The target is a DUF1722 domain-containing protein from Enterococcus.

Target sequence: MNDDNRRLQEFQKSWAQNKYWVMGRSQQAYNAIRQLAKNNQWSDEKQVHYATILASLEEVSPTSKTTRVVAEHIWGYFKKRATPEEKQMFQQLVEDENRIIQEMPRFLKSLQLAYPDAYLAKMRWFDE

Starting minibinder sequence: SNLFDVDYDDEEMIEELFLFIYKLLADITPNSPMTIAQKRALLEEMRAALAKAKKTSKDKSTAKLDEQIIAEKFAEVDAQ

This is the structural model for those sequences.
């Protein structure tokens, strides 16, 4: 295996796990990493940039607004299979600024347990 | 079954599909609980999904690299 290809695959695995965690803290950082990932070209410079962005986000807390953005994305994986009661719960939480940060991740994690999606498995966002 | 059933007209969904494929490729190792036949079937589904995504992707410069990565993984599996 080419070393650049191996490092690219390691990045893509890491990015898949961190994608929504990053989105939940900074849309600007999310878009910056999307640009680094374009063209499937990886380098030591890009790896340092990616690691630096992740480190900078350790001090950033999610907000109701950023949590809503993530929740809408993840909900797309469940909305066809969710029960009427689960759809109603999502609608209540997504508009509730006082509950969304703590309760939405817990709710969506319960959906992942009930309706496992392989892409969403092991995502950092669910770890809170 | 429907692992790669995504909206191929949605660029963000195509990006997530590529990330999912690379996540799964990392899990195809000699220590995987999958049989060789199961690994090959999964790789064939990935190849088909990438081909379908290529038709609608705005970024076509990576298509040859993606094919090479999949072909290398086939060779690794066939050597097991």
């Amino acid at each position: 295996m080419n070393d650049d290809n191996r490092r690219l695959q390691e990045f893509q695995k890491s990015w898949a796990q961190n994608k929504y965690w990053v989105m939940g803290r900074s849309q600007q950082a999310y878009n910056a990493i999307r640009q680094l990932a374009k063209n499937n070209q990886w380098s030591d410079e890009k790896q340092v940039h990616y690691a630096t962005i992740l480190a900078s986000l350790e001090e950033v807390s999610p907000t109701s607004k950023t949590t809503r953005v993530v929740a809408e994305h993840i909900w797309g994986y469940f909305k066809k299979r969710a029960t009427p009661e689960e759809k109603q719960m999502f609608q209540q939480l997504v508009e509730d600024e006082n509950r969304i940060i703590q309760e939405m991740p817990r709710f969506l994690k319960s959906l992942q347990l009930a309706y496992p999606d392989a892409y969403l498995a092991k995502m950092r966002w669910f770890d809170e | 079954s429907n692992l790669f059933d995504v909206d191929y007209d949605d660029e963000e969904m195509i990006e997530e599909l590529f990330l999912f494929i690379y996540k799964l490729l990392a899990d195809i190792t000699p220590n995987s609980p999958m049989t060789i036949a199961q690994k090959r079937a999964l790789l064939e589904e990935m190849r088909a999904a990438l081909a379908k995504a290529k038709k609608t992707s705005k970024d076509k410069s990576t298509a040859k690299l993606d094919e090479q990565i999949i072909a290398e993984k086939f060779a690794e599996v066939d050597a097991q």

Every structure here was predicted, and every verdict on binding was computed from those models rather than measured.

## Variant 1: E12->Q + D66->H

The E12->Q + D66->H variant was one to drop, predicted to bind far worse than the starting design. On the binder's first helix, E12 had formed a salt bridge with target R34 and a hydrogen bond to target Y30. On its third helix, D66 had hydrogen-bonded to target N40. The variant could not be placed reliably on the target, and either mutation could have been responsible.

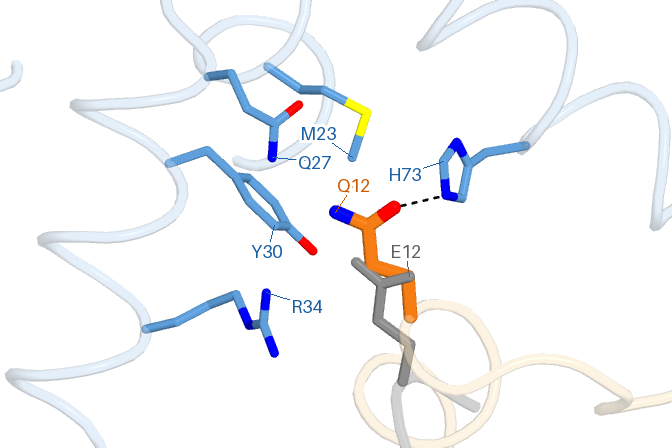
E12->Q, with the old side chain in gray, the new one in orange, and target residues including Y30, R34 and H73 in blue. Here and below, any dashes link polar atoms that lie close in one sampled model; the description keeps to bonds found in a majority of the models.

## Variant 2: K23->M + E44->K + T62->R

The binder was modified through K23->M + E44->K + T62->R, and its predicted affinity held steady. In helix 1, methionine traded lysine's hydrogen bonds to the target backbone for packing against target A16, Y119 and K122. In helix 3, R62 added hydrogen bonds to target N40, while position 44 in helix 2 made no lasting contact either way. The starting design remained the running best.

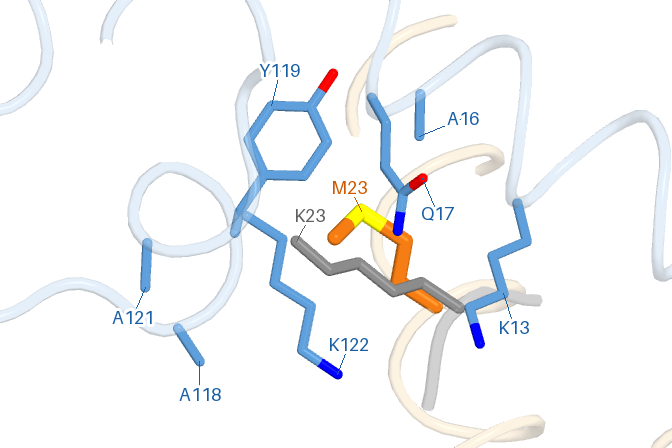
K23->M beside target A16, Y119, A121 and K122.

## Variant 3: E16->V

Modeling suggested that, upon E16->V, the binder lost much of its affinity. This helix 1 glutamate had paired with target K19 and hydrogen-bonded to target Y20 and Y77. Valine can do neither, which probably explains why no trustworthy binding arrangement emerged.

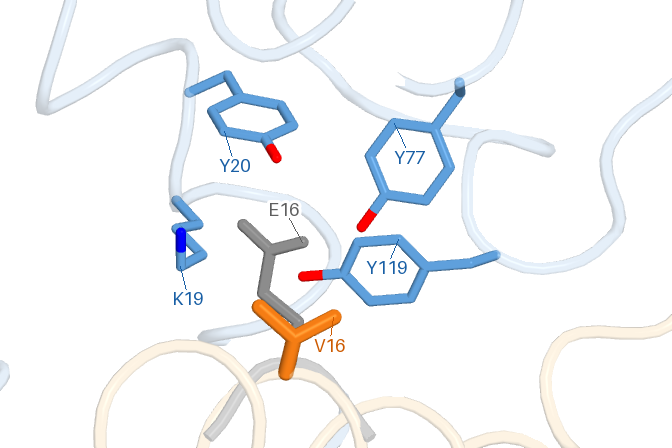
E16->V, laid onto the earlier design's pose, among target K19, Y20, Y77 and Y119.

## Variant 4: E16->D + K23->M

Put simply, E16->D + K23->M was predicted to make the binder stick more tightly, and this became the running best. Aspartate, one carbon shorter than glutamate, kept the salt bridge to target K19 and the hydrogen bonds to target Y20 and Y77, and added one to target Y119. Binder M23 packed as it had in variant 2. Since that variant brought no gain, the shorter acid seemed the likelier contributor, though it was not tested alone.

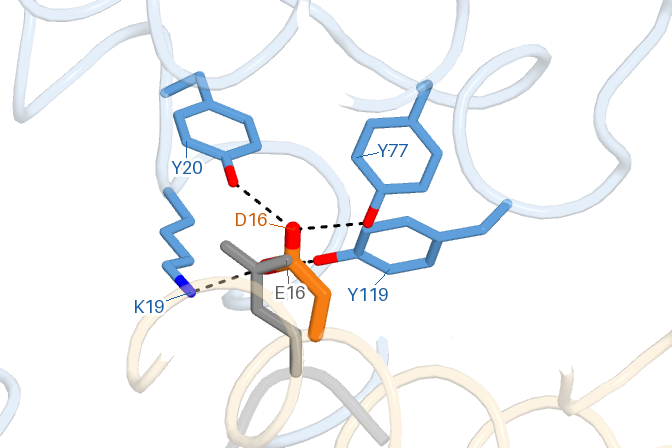
E16->D among target K19, Y20, Y77 and Y119.

## Variant 5: E12->I + F20->Y

The E12->I + F20->Y variant gained predicted affinity, and both mutations were carried forward. Isoleucine gave up glutamate's salt bridge to target K19 and hydrogen bond to target Y30. Instead, it nestled against target Y20, M23, Y30 and H73, with a backbone hydrogen bond to K19. Those rings and the methionine plausibly suited a nonpolar neighbor better than a charged one.

Farther along helix 1, binder Y20 kept contact with target Y119 but not A118. The binder also shifted, bringing its loop residue L3 onto target Y77 and Y119, so the gain could not be assigned to one change.

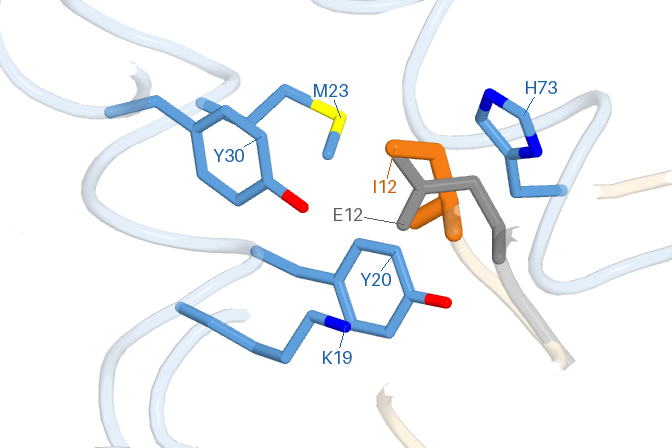
E12->I surrounded by target K19, Y20, M23, Y30 and H73.

## Variant 6: D9->E + I12->D

With D9->E + I12->D, binding was expected to be far poorer than for the running best. Binder position 9, in a loop, had no stable contact before or after. D12 formed a salt bridge with target R34 but gave up isoleucine's packing, suggesting that an ion pair was a poor substitute for covering this nonpolar patch.

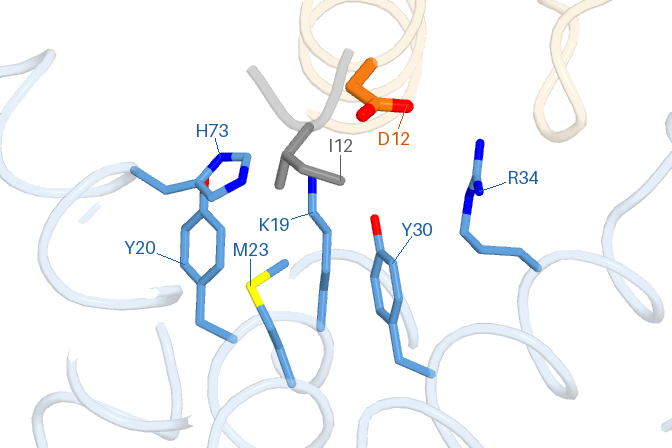
I12->D near target Y20, M23, Y30, R34 and H73.

## Variant 7: D5->L + Y20->M

The D5->L + Y20->M variant brought no predicted gain or loss and was set aside. In the binder's opening loop, D5 had only grazed target K80, whereas leucine rested against target R81. M20 kept the contact with target Y119 and reached Y77, while binder L3 left both. An aromatic ring at binder position 20 appeared dispensable here.

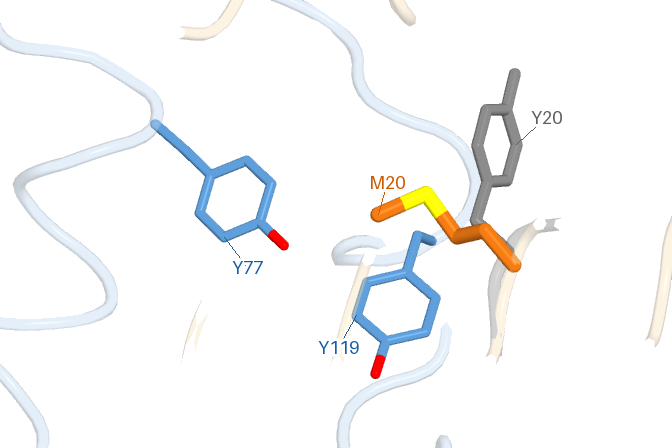
Y20->M beside target Y77 and Y119.

## Variant 8: E15->D

When the binder was modified through E15->D, its computed affinity rose, giving a new running best. The shorter helix 1 acid kept the hydrogen bond to target Y30 and the salt bridge to R34, but lost the one to K19. Meanwhile, binder D7 paired with target K80, binder Y8 met target Y77, and binder L3 reached target D117. The benefit may have come from these loop adjustments, since position 15 itself gained no contact.

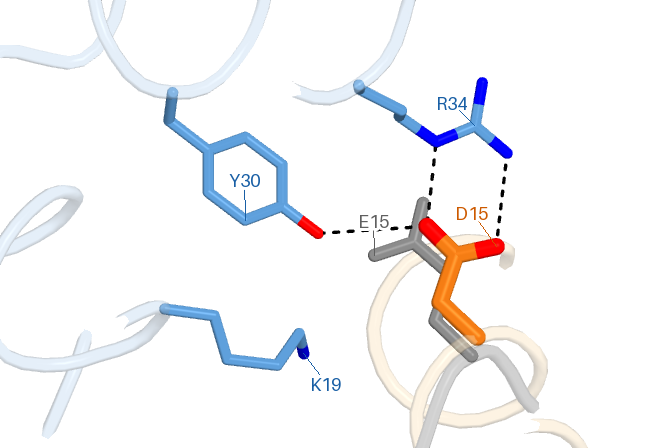
E15->D beside target K19, Y30 and R34.

## Variant 9: I12->D + Y20->F

Modeling suggested that I12->D + Y20->F cost the binder a great deal of affinity. Of isoleucine's partners on the target, aspartate retained only H73, and the binder moved. F20 lay against target A118 and Y119, as it had at the start. As in variant 6, an acid replacing nonpolar packing at position 12 was the main suspect.

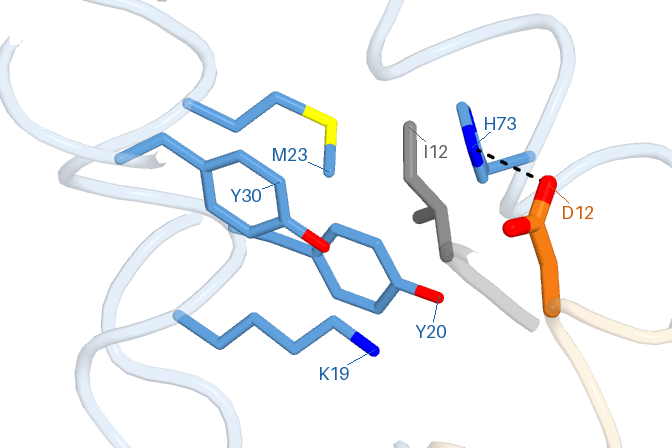
I12->D among target K19, Y20, M23, Y30 and H73.

## Variant 10: E11->Q + D15->E + Y20->F

Put simply, E11->Q + D15->E + Y20->F left the modeled binder sticking about as before, and the running best stayed. Q11 lost glutamate's salt bridge to target R34, while E15 kept its own but lacked the hydrogen bond to target Y30. F20 added contact with target A118, and the binder shifted. These helix 1 changes may have offset one another, or each may have mattered little.

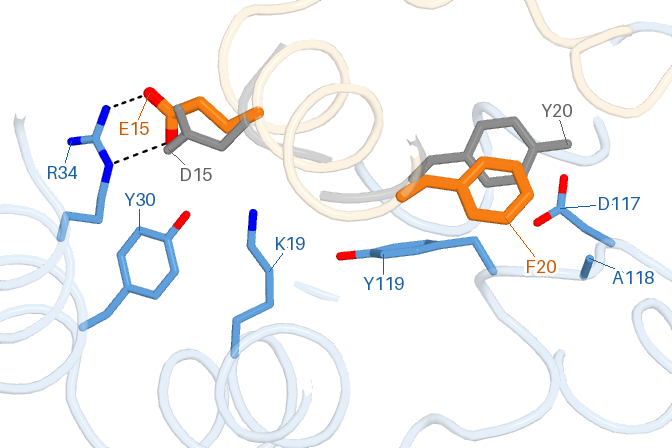
D15->E + Y20->F with target K19, Y30, R34, A118 and Y119.

## Variant 11: I12->M + L19->P

The I12->M + L19->P variant suffered a large loss of predicted affinity, with no dependable placement on the target. Binder L19 had been seated against target Q12, W15, A16, K19 and Y119. Proline lacks both leucine's reach and the backbone hydrogen that a helix needs, so it probably disturbed helix 1. The effect of methionine at position 12 could not be separated out.

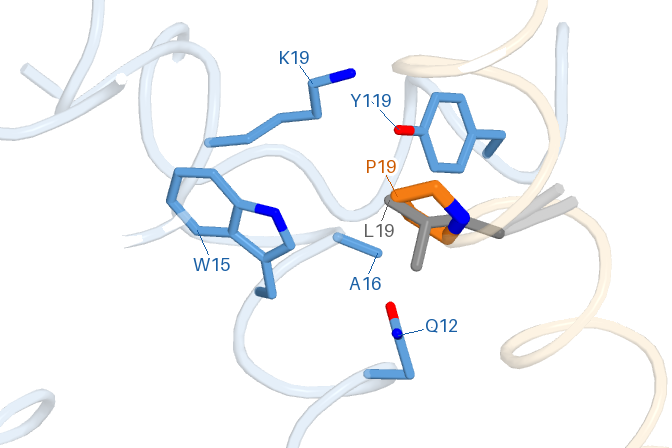
L19->P beside target Q12, W15, A16, K19 and Y119.

## Variant 12: D7->Y + Y20->M

With D7->Y + Y20->M, binding was predicted to be much poorer. Binder loop residue 7 exchanged its salt bridge to target K80 for packing on target Y77 and Y119 and a hydrogen bond to D117. The binder shifted, and its L3 lost those same partners. M20 still touched target Y119 and had been tolerated in variant 7, so the bulky tyrosine may have done the damage by rearranging the loop.

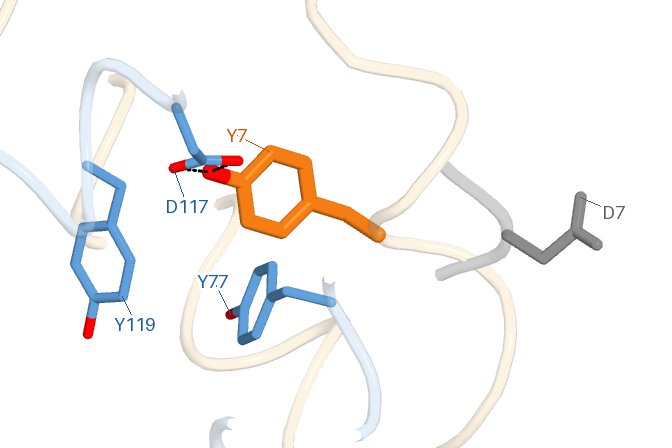
D7->Y near target Y77, D117 and Y119, with the old binder laid onto the new pose.

## Variant 13: I12->D + D15->E

The I12->D + D15->E variant was dropped, with far worse computed binding. E15 formed salt bridges with target K19 and R34, but D12 again held only target H73, and the binder changed position. Every variant carrying D12 had fared badly whatever accompanied it, which strengthened the case against that residue.

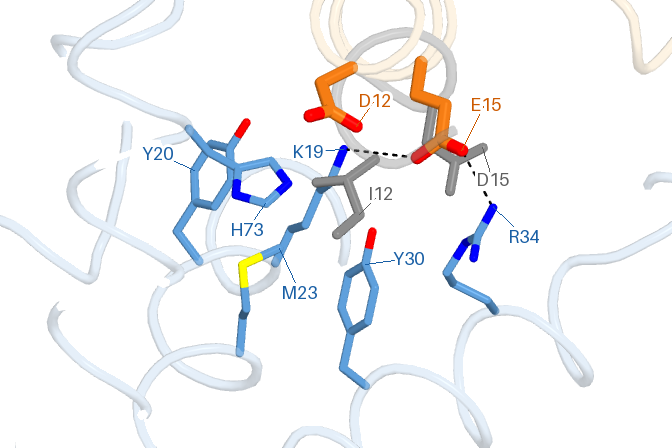
I12->D + D15->E among target K19, Y20, M23, Y30, R34 and H73.

## Variant 14: L19->V + Y20->F

The binder was altered through L19->V + Y20->F, and its predicted affinity fell. Valine still touched target A16 and Y119 but no longer reached Q12, W15 or K19. F20 made its familiar contacts with target A118 and Y119. Because phenylalanine had been tolerated in variant 10, the smaller side chain at position 19 was the more probable cause.

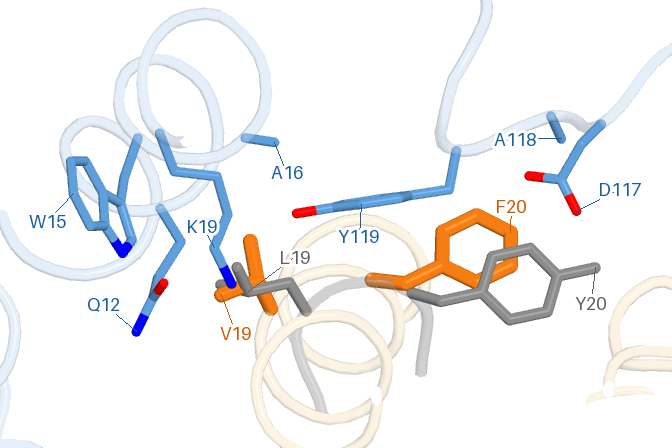
L19->V + Y20->F with target Q12, W15, A16, K19, A118 and Y119.

## Variant 15: D10->N + E11->Y + D66->E

Modeling suggested that, upon D10->N + E11->Y + D66->E, affinity dropped steeply. Binder D10 had hydrogen-bonded to target H73, and binder E11 had paired with target R34, while D66 only brushed target N40. Removing neighboring acids at the entrance to helix 1 may have been costly, but the modeled complex was too uncertain to show what replaced their contacts.

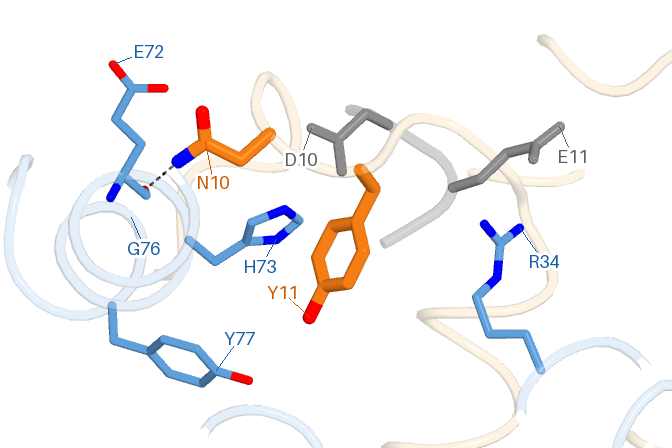
D10->N + E11->Y near target R34, E72, H73, G76 and Y77.

## Variant 16: D15->E + Y20->F + D66->L

Put simply, D15->E + Y20->F + D66->L made the binder stick more tightly in the prediction, and it became the running best. E15 hydrogen-bonded to target W15 and Y30 and formed a salt bridge with K19 rather than R34. Binder F20 and M23 both met target A118, and binder T62 hydrogen-bonded to target N40.

L66 itself had no persistent contact with the target. Variant 10 had shared the other two mutations without improving, so L66 may have helped indirectly, or keeping E11 may have mattered. The contacts did not settle which.

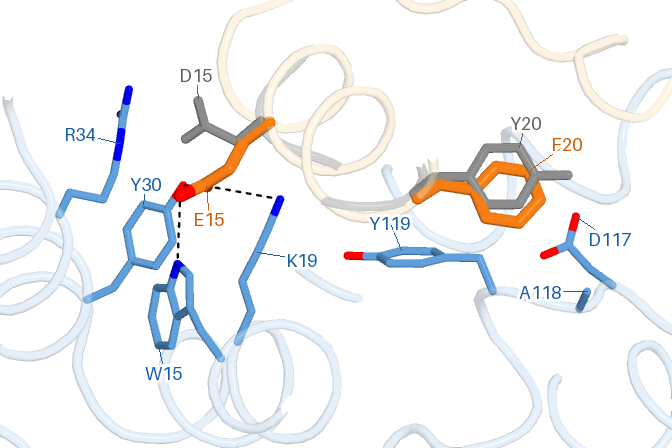
D15->E + Y20->F beside target W15, K19, Y30, R34, A118 and Y119.

## Variant 17: I12->V

The I12->V variant kept its predicted affinity and did not replace the running best. Valine lost touch with target Y30 but preserved the packing against target Y20, M23 and H73, along with the backbone hydrogen bond to K19. A slightly smaller branched, nonpolar side chain was apparently enough.

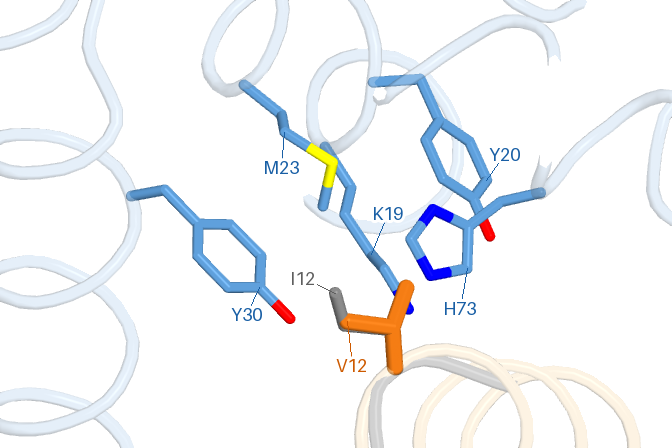
I12->V among target K19, Y20, M23, Y30 and H73.

## The best design and what the target favored

Variant 16 was the best overall, predicted to bind far better than the start. Its net mutations were E12->I + E16->D + K23->M + D66->L, as positions 15 and 20 had returned to their starting residues.

Final sequence: SNLFDVDYDDEIMIEDLFLFIYMLLADITPNSPMTIAQKRALLEEMRAALAKAKKTSKDKSTAKLLEQIIAEKFAEVDAQ

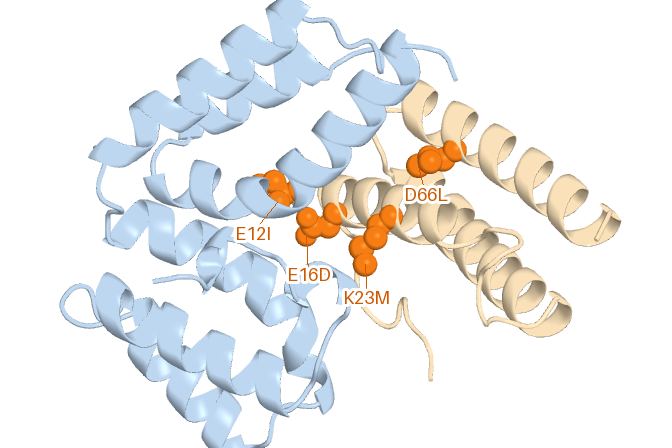
The whole final complex, with the target in pale blue, the binder in pale orange, and side chains that differ from the start as orange spheres.

The predictions favored an interface carried by binder helix 1, especially positions 12, 15, 16 and 19. Position 12 did best with isoleucine or valine against target Y20, M23 and H73. Position 16 called for an acid, aspartate in the best design, to meet target K19 and the surrounding tyrosines. Position 15 accepted either acid near target Y30 and R34, with the preference depending on the other mutations. Position 19 favored leucine, long enough to reach target Q12 and W15.

Around that core, binder position 20 accommodated phenylalanine, tyrosine or, in one setting, methionine against target Y119, and methionine suited position 23. Acids at binder positions 7, 10 and 11 looked worth keeping, although they were only changed alongside other residues. The predictions argued most directly against valine at position 16 and, through combined mutations, against aspartate at 12 and proline or valine at 19.